# Fitting a minibinder to a Methylobacterium DUF1801 protein

The starting design is a 71-residue minibinder with four strands and a helix, and it has no well-defined modelled position on its target, a DUF1801 domain-containing protein from Methylobacterium.

Target sequence: MRLRDLTPAETAAVEARRSEVREALSRIDAAWKPTAEAIAAAPFMDDFEARRGGLFGLCWGHPTHGHAFVTSTPIVHHGEGWAVTESGRLYILGGARPAAEERLDKVLSGRRGRGRPIVDFDAPVPEADADEAFKP

Starting binder sequence: MQKTFEIEYEDETAEAVLEQIDDNDYALRFYFADGHTLEAAIEINPDEDEDEIIFFAEEAFEFFIERRRRR

This is the structural model for those sequences.
């Protein structure tokens, strides 16, 4: 079973989070800071939990894997809604899996993805009507 | 590198196929007896040994099974 594509509403929520992260990262002056291009292309991870210092979750737009469940390398930098891993990859973060929230305090600086996951993996995908609701 | 092994969590069993795509990225596919498949990925440090990579695959399988059983 593969992850479904994000709906337009979910895509908009992800892009809003990406914009928040872009703004937050703009305040950091460090050699490790992701480029504007990396932020624009960064995968989105939702419903995630911490393991071995890294993240495991539902991922969309991964540069190598596309839409997949992803286990990341250990986190080396993080803030609200984002993490950079040892491999240098930036993830845009949604909400933590509820059972994993306590473990995330060790990985994320006391601040985790807020609220419920943005994507409901188990929800029925709307019929083709989502495409018909699409407007430029 | 490609490795095939049997993976089990509780009463669920699958054949796991692990394929290295890049230095840090492994593709992982689970094949179930009923013919359906699940796809996952592992981003990992190049220094991790094979036992560690298999452990990550087992955690991914557990995650899939637990997610299918609850909301």
């Amino acid at each position: 079973m593969r992850l479904r594509d994000l709906t337009p509403a979910e895509t908009a929520a992800v892009e809003a989070r990406r914009s928040e992260v872009r703004e937050a990262l703009s305040r950091i002056d460090a050699a490790w800071k992701p480029t504007a291009e990396a932020i624009a292309a960064a995968p989105f991870m939702d419903d995630f939990e911490a393991r071995r210092g890294g993240l495991f979750g539902l991922c969309w737009g991964h540069p190598t894997h596309g839409h997949a469940f992803v286990t990341s390398t250990p986190i080396v930098h993080h803030g609200e809604g984002w993490a950079v891993t040892e491999s240098g990859r930036l993830y845009i973060l949604g909400g933590a899996r509820p059972a994993a929230e306590e473990r995330l305090d060790k990985v994320l600086s006391g601040r985790r993805g807020r609220g419920r996951p943005i994507v409901d993996f188990d929800a029925p995908v709307p019929e083709a009507d989502a495409d018909e609701a699409f407007k430029p | 590198m490609q490795k095939t092994f049997e993976i089990e969590y509780e009463d669920e069993t699958a054949e796991a196929v692990l394929e290295q795509i890049d230095d840090n990225d492994y593709a992982l596919r689970f094949y179930f007896a009923d013919g359906h498949t699940l796809e996952a990925a592992i981003e990992i440090n190049p220094d991790e040994d094979e036992d560690e990579i298999i452990f990550f695959a087992e955690e991914a399988f557990e995650f899939f099974i637990e997610r299918r059983r609850r909301r």

All structures here are computed, and effects on binding are predicted from them, not measured. Each mutant is made from and compared with the baseline, the best design so far. Mutations always refer to binder residues.

## 1. N24K/E39A

With N24K/E39A in place, the binder is predicted to bind about as well as the start. A loop gains a positive charge and strand 4 loses a negative one, but no reliable placement emerges. The start remains the baseline.

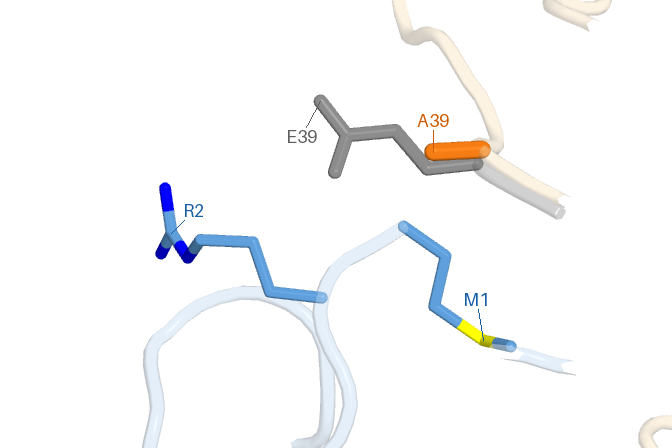
E39A beside target M1 and R2, with the old side chain gray, the new one orange and target residues blue. These views use one predicted model apiece and draw its polar contacts as dashes; the description keeps to bonds found in a majority of the models.

## 2. I21M/E52L

With I21M/E52L, predicted binding holds steady. Strand 2 takes a more flexible hydrophobic side chain and the helix trades an acid for leucine. The binder still finds no definite site, and neither mutation is kept.

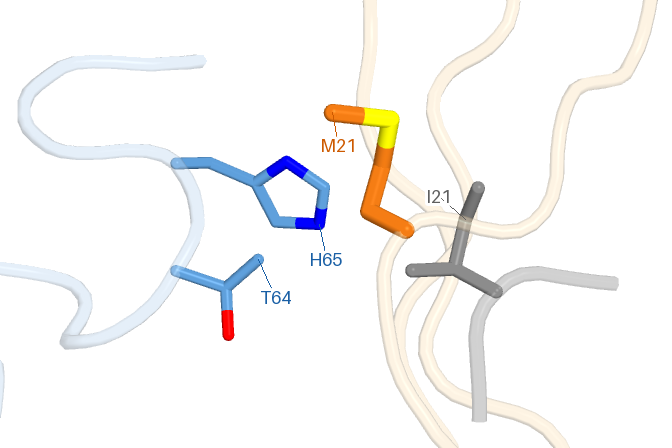
I21M with target T64 and H65.

## 3. E43K/R67S

With E43K/R67S introduced, predicted affinity falls. The pair reverses a charge on strand 4 and removes a positive one from the helix. Without a dependable pose, contacts cannot explain the loss. The baseline stands.

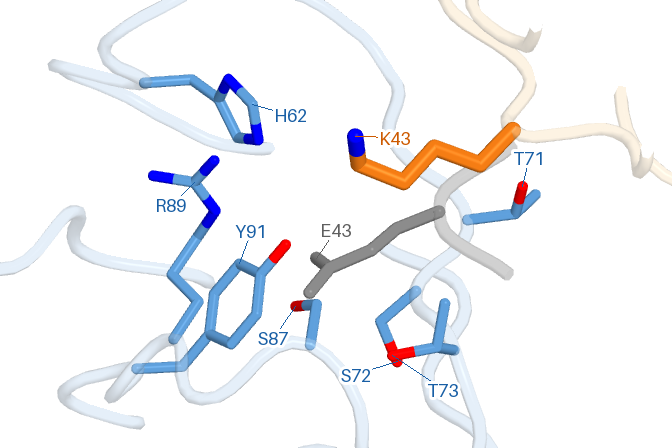
E43K with target residues including H62, R89 and Y91.

## 4. E39N/E59R

Carrying E39N/E59R, the binder is expected to bind much as before. Neutralizing an acid on strand 4 and reversing one on the helix leaves its placement uncertain, and both mutations are dropped.

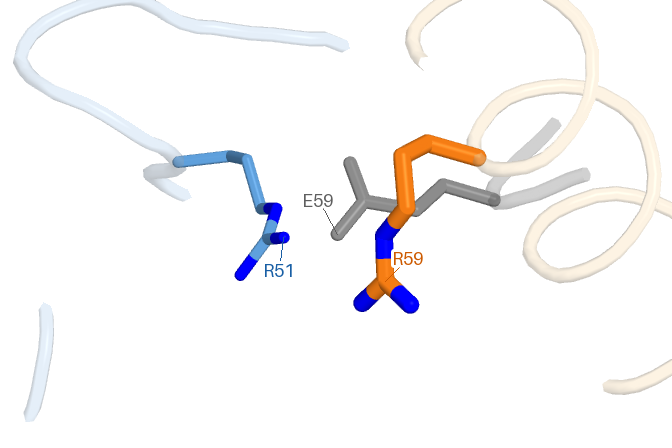
E59R with target R51.

## 5. R67L/R71N

With R67L/R71N, modelled binding is about the same. Arginines in the helix and terminal loop become neutral residues, yet the binder remains unsettled. The baseline is unchanged.

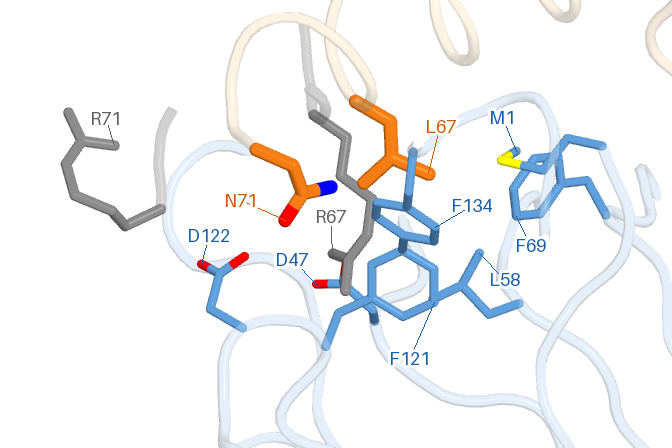
R67L and R71N with target residues including D47, L58, F69 and F134.

## 6. I21F/E66Q

With I21F/E66Q introduced, computed affinity stays level. An aromatic ring on strand 2 and an amide in place of a helix acid yield no trustworthy interface, and neither is retained.

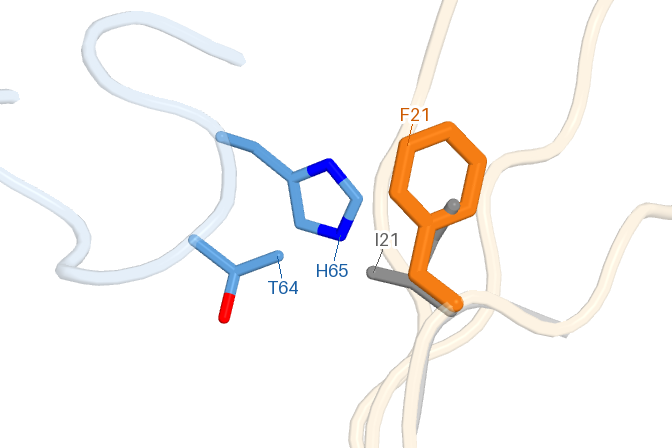
I21F with target T64 and H65.

## 7. T37F/E59T

With T37F/E59T in place, the binder is predicted to match the baseline. Strand 4 gains hydrophobic bulk and the helix loses an acid, but the pose stays unresolved. The starting design carries on.

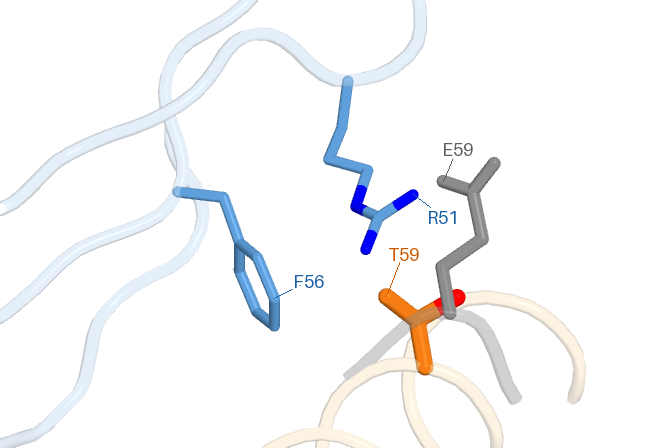
E59T with target R51 and F56.

## 8. I42V/N45L

With I42V/N45L, predicted binding improves, and the binder takes up a definite position. Its loop residue L45 rests against target T73, E86 and S87, while V42 on strand 4 only grazes target T71.

Even polar residues offer carbon surfaces for a leucine to cover, so L45 looks the likelier contributor, although the mutations are not tested separately. This mutant becomes the baseline.

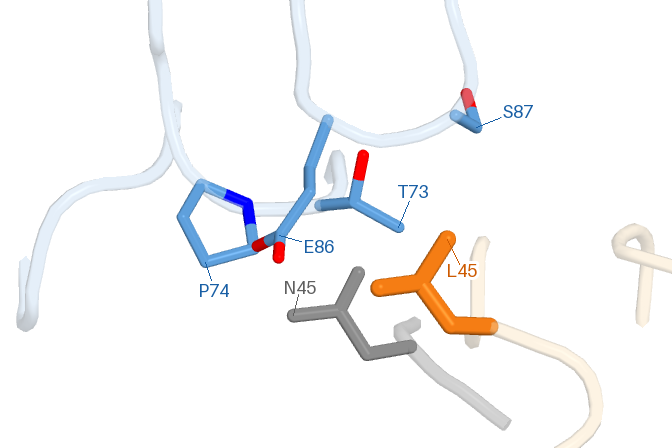
N45L with target T73, P74, E86 and S87.

## 9. I21V/D25N

With I21V/D25N introduced, predicted affinity drops. Position 21 on strand 2 touches target T64 either way. On strand 3, D25 hydrogen-bonds to target T64 and forms a salt bridge with target R89. Neutral N25 keeps the hydrogen bond and adds one to target H65, but loses the bridge.

The charge pair may be worth more than the added bond, though the pose also shifts and the smaller valine could share responsibility. Neither mutation is kept.

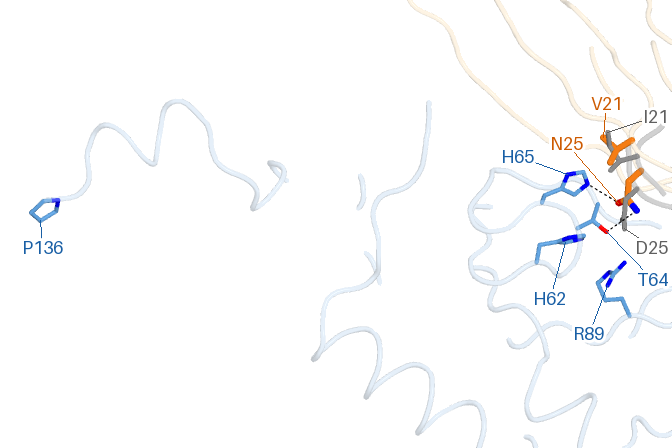
D25N and I21V with target residues including T64, H65 and R89.

## 10. A41G/R67Y

With A41G/R67Y in place, the binder is predicted to bind far better. On the helix, R67 forms a salt bridge with target D47 but sits near the like charge of target R97. Y67 hydrogen-bonds to D47 instead, keeps contact with target L58, and extends its packing to target F69, R97 and F134. Tyrosine plausibly suits this mixed patch by offering a ring and a hydroxyl without charge repulsion.

On strand 4, G41 gives up alanine's contact with target H65 and V70 but retains backbone hydrogen bonds to target F69 and T71. The pose shifts, and the gain cannot be assigned to either mutation alone. Both enter the baseline.

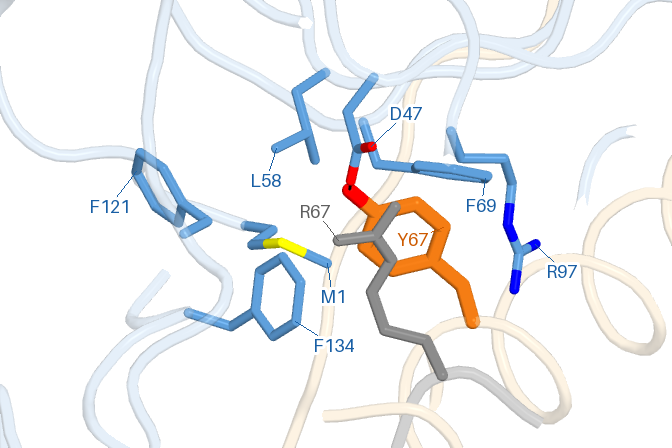
R67Y with target residues including D47, L58, F69, R97 and F134.

## 11. I7V/R71Q

With I7V/R71Q, modelled binding weakens. Position 7 on strand 1 has no lasting target contact in either form. Terminal R71 brushes target D122, Q71 brushes both D122 and F121, and binder R70 gains contact with target R97. These small differences do not explain the loss. The baseline stays.

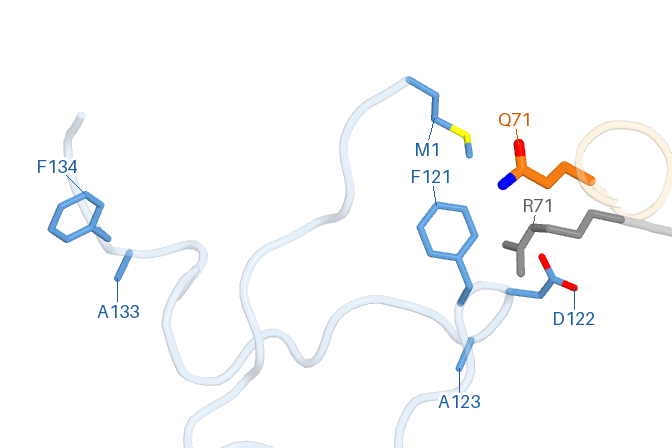
R71Q with target residues including F121, D122 and F134.

## 12. V42L/L45A

With V42L/L45A introduced, computed affinity falls sharply. L42 on strand 4 sits more firmly against target T71, but A45 in the loop hardly reaches target T73 and loses leucine's contact with target E86 and S87. Binder N24, Y26 and F63 also lose contacts, while binder F56 and Y67 gain some.

Together with mutant 8, this suggests that leucine's bulk at 45 helps seat the binder. The pair is discarded.

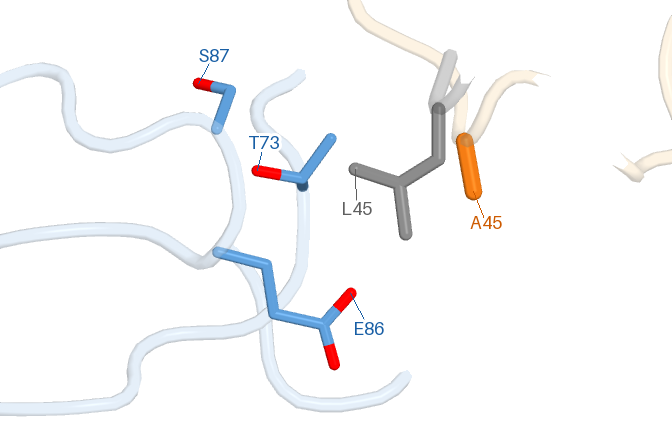
L45A with target T73, E86 and S87.

## 13. E43H/A60Y

Carrying E43H/A60Y, the binder is expected to bind far worse, and it no longer has a reliable pose. In the baseline, E43 on strand 4 hydrogen-bonds to target H62 and Y91 and forms a salt bridge with target R89. Helix residue A60 lightly touches target F69 and T71.

Histidine lacks the negative charge for that bridge, and tyrosine may be too large for alanine's space. Either could dislodge the binder, and neither is kept.

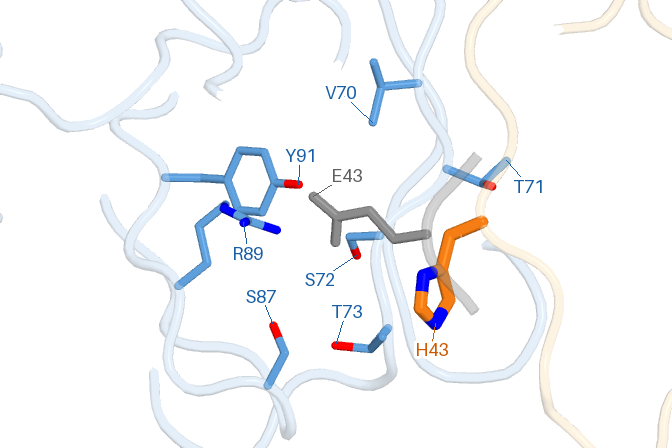
E43H with target residues including T71, S72, R89 and Y91.

## 14. A40Y/E43D

With A40Y/E43D, predicted binding weakens greatly. Both positions lie on strand 4. A40 only skims target F69, whereas Y40 lies against target F56 and F69. D43 preserves glutamate's polar contacts and adds a hydrogen bond to target H65, but stops packing against target S72 and R89.

Elsewhere, binder N24, Y26 and F63 lose contacts with target S87, H65 and R51, respectively. A shorter acid or a bulkier ring may satisfy nearby partners at the expense of the wider fit. The baseline is retained.

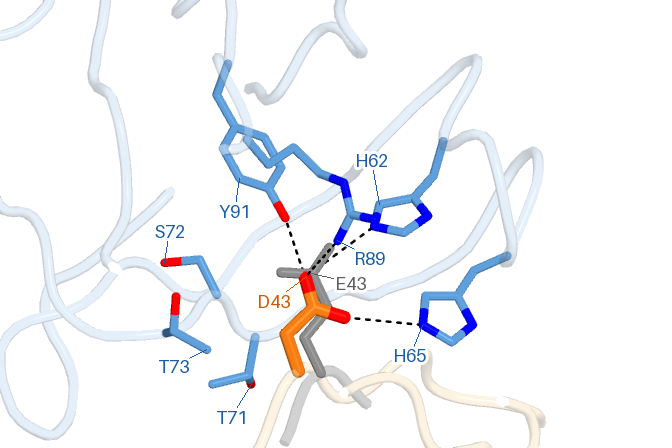
E43D with target residues including H62, H65, R89 and Y91.

## 15. F55G/R70S

With F55G/R70S introduced, predicted affinity rises. Both positions are on the helix. F55 makes only glancing contact with target R52, and G55 makes none that persists. R70 pairs with target D47 but lies close to positively charged target R97, whereas S70 hydrogen-bonds to R97. Binder L38 and F64 also gain contact with target F134, and binder R68 with target P136.

As in mutant 10, relief of repulsion near R97 may outweigh a lost salt bridge, though glycine's part cannot be separated out. This mutant is the new baseline.

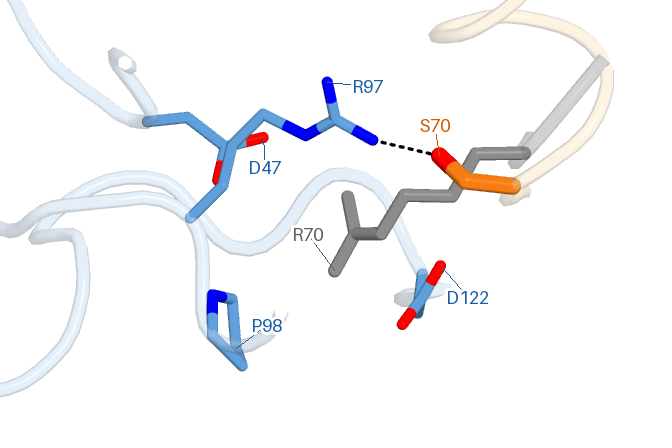
R70S with target D47, R97, P98 and D122.

## 16. Y26H/E48Y

With Y26H/E48Y in place, the binder is predicted to bind less well. Position 26 on strand 3 keeps its backbone hydrogen bond to target H65. In a loop, Y48 hydrogen-bonds to target E86, where E48 has no steady partner.

However, binder N24 loses contact with target S87, and binder L38 with target M1 and F134. Those losses may outweigh the new bond. Both mutations are dropped.

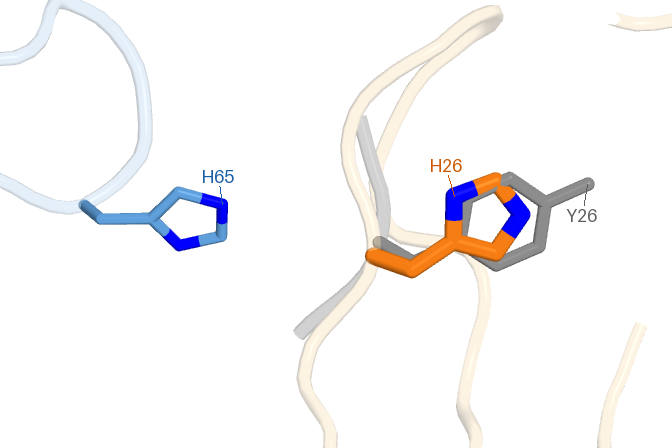
Y26H with target H65.

## 17. Y26H/E66D

With Y26H/E66D, modelled binding weakens. H26 again keeps the backbone bond to target H65. On the helix, E66 only brushes target R51 and R97, while D66 forms a salt bridge with R51. Binder L38 again loses target F134.

Y26H is the shared suspect in this mutant and the previous one, but it is never tested alone, and its own contacts do not explain the decline. The baseline holds.

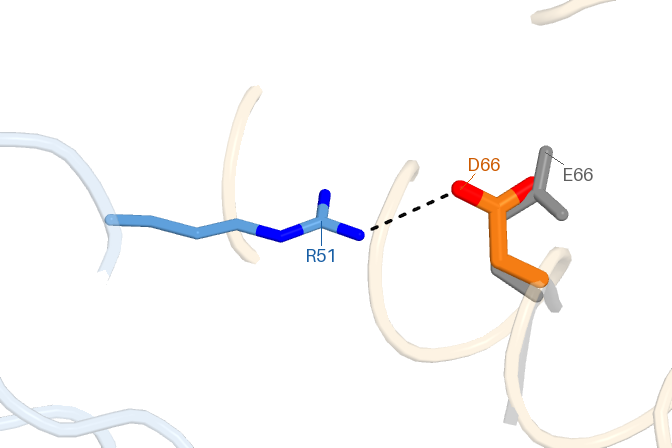
E66D with target R51.

## 18. E43D/Y67G

With E43D/Y67G introduced, predicted affinity falls steeply, and the binder loses its defined position. The pair shortens the strand 4 acid that reaches target H62, R89 and Y91, and removes the helix ring that covers target L58, F69 and F134. Disturbing both regions probably leaves too little to anchor the binder. Neither mutation is kept.

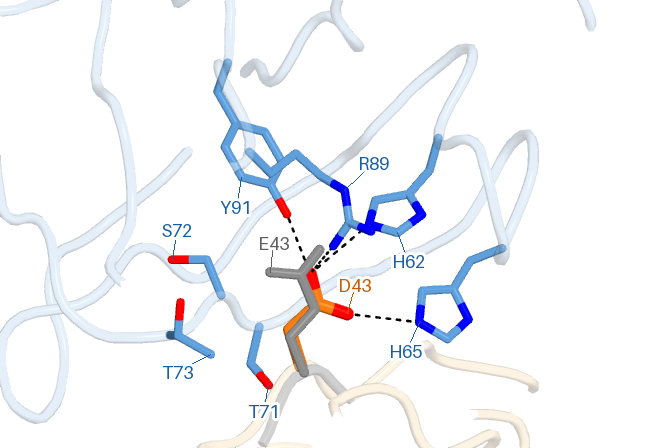
E43D with target residues including H62, S72, R89 and Y91.

## The final design and what the target wants

The best design is mutant 15, which carries A41G/I42V/N45L/F55G/R67Y/R70S. It is predicted to bind far better than the start, with a confidently modelled interface.

Final binder sequence: MQKTFEIEYEDETAEAVLEQIDDNDYALRFYFADGHTLEAGVEILPDEDEDEIIGFAEEAFEFFIEYRRSR

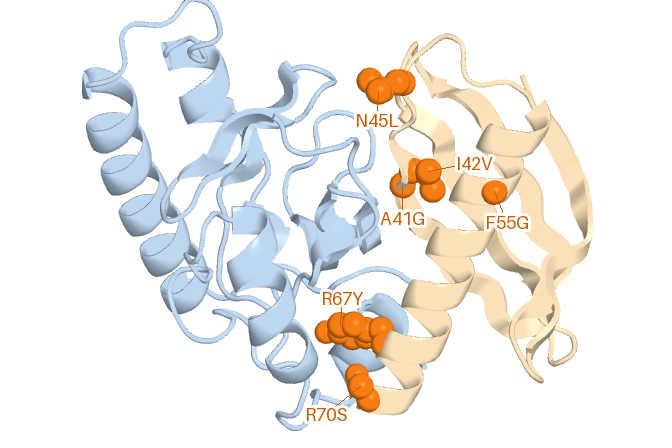
The whole final complex, with the target pale blue, the binder pale orange and side chains that differ from the start as orange spheres.

The predictions favor a binder whose strand 4 pairs with the backbone of target F69 and T71 through positions 41 and 43. Around that pairing, they favor glutamate at 43 to reach target H62, R89 and Y91, aspartate at 25 for target T64 and R89, and leucine at 45 against target T73, E86 and S87.

On the helix, they favor tyrosine at 67 across target D47, L58, F69 and F134, and a small neutral polar residue at 70 beside target R97. Binder L38, F63 and F64 add hydrophobic contact around target F69, though these positions are never varied.

Because every mutation comes with a partner, individual preferences remain inferences. With that caution, the predictions argue against arginine near target R97, neutralizing 25, shortening or replacing the acid at 43, and trimming 45 or 67. Tyrosine at 40 or 60 and histidine at 26 also appear only in mutants with weaker predicted binding. A new hydrogen bond or salt bridge is no assurance of improvement when packing is lost elsewhere.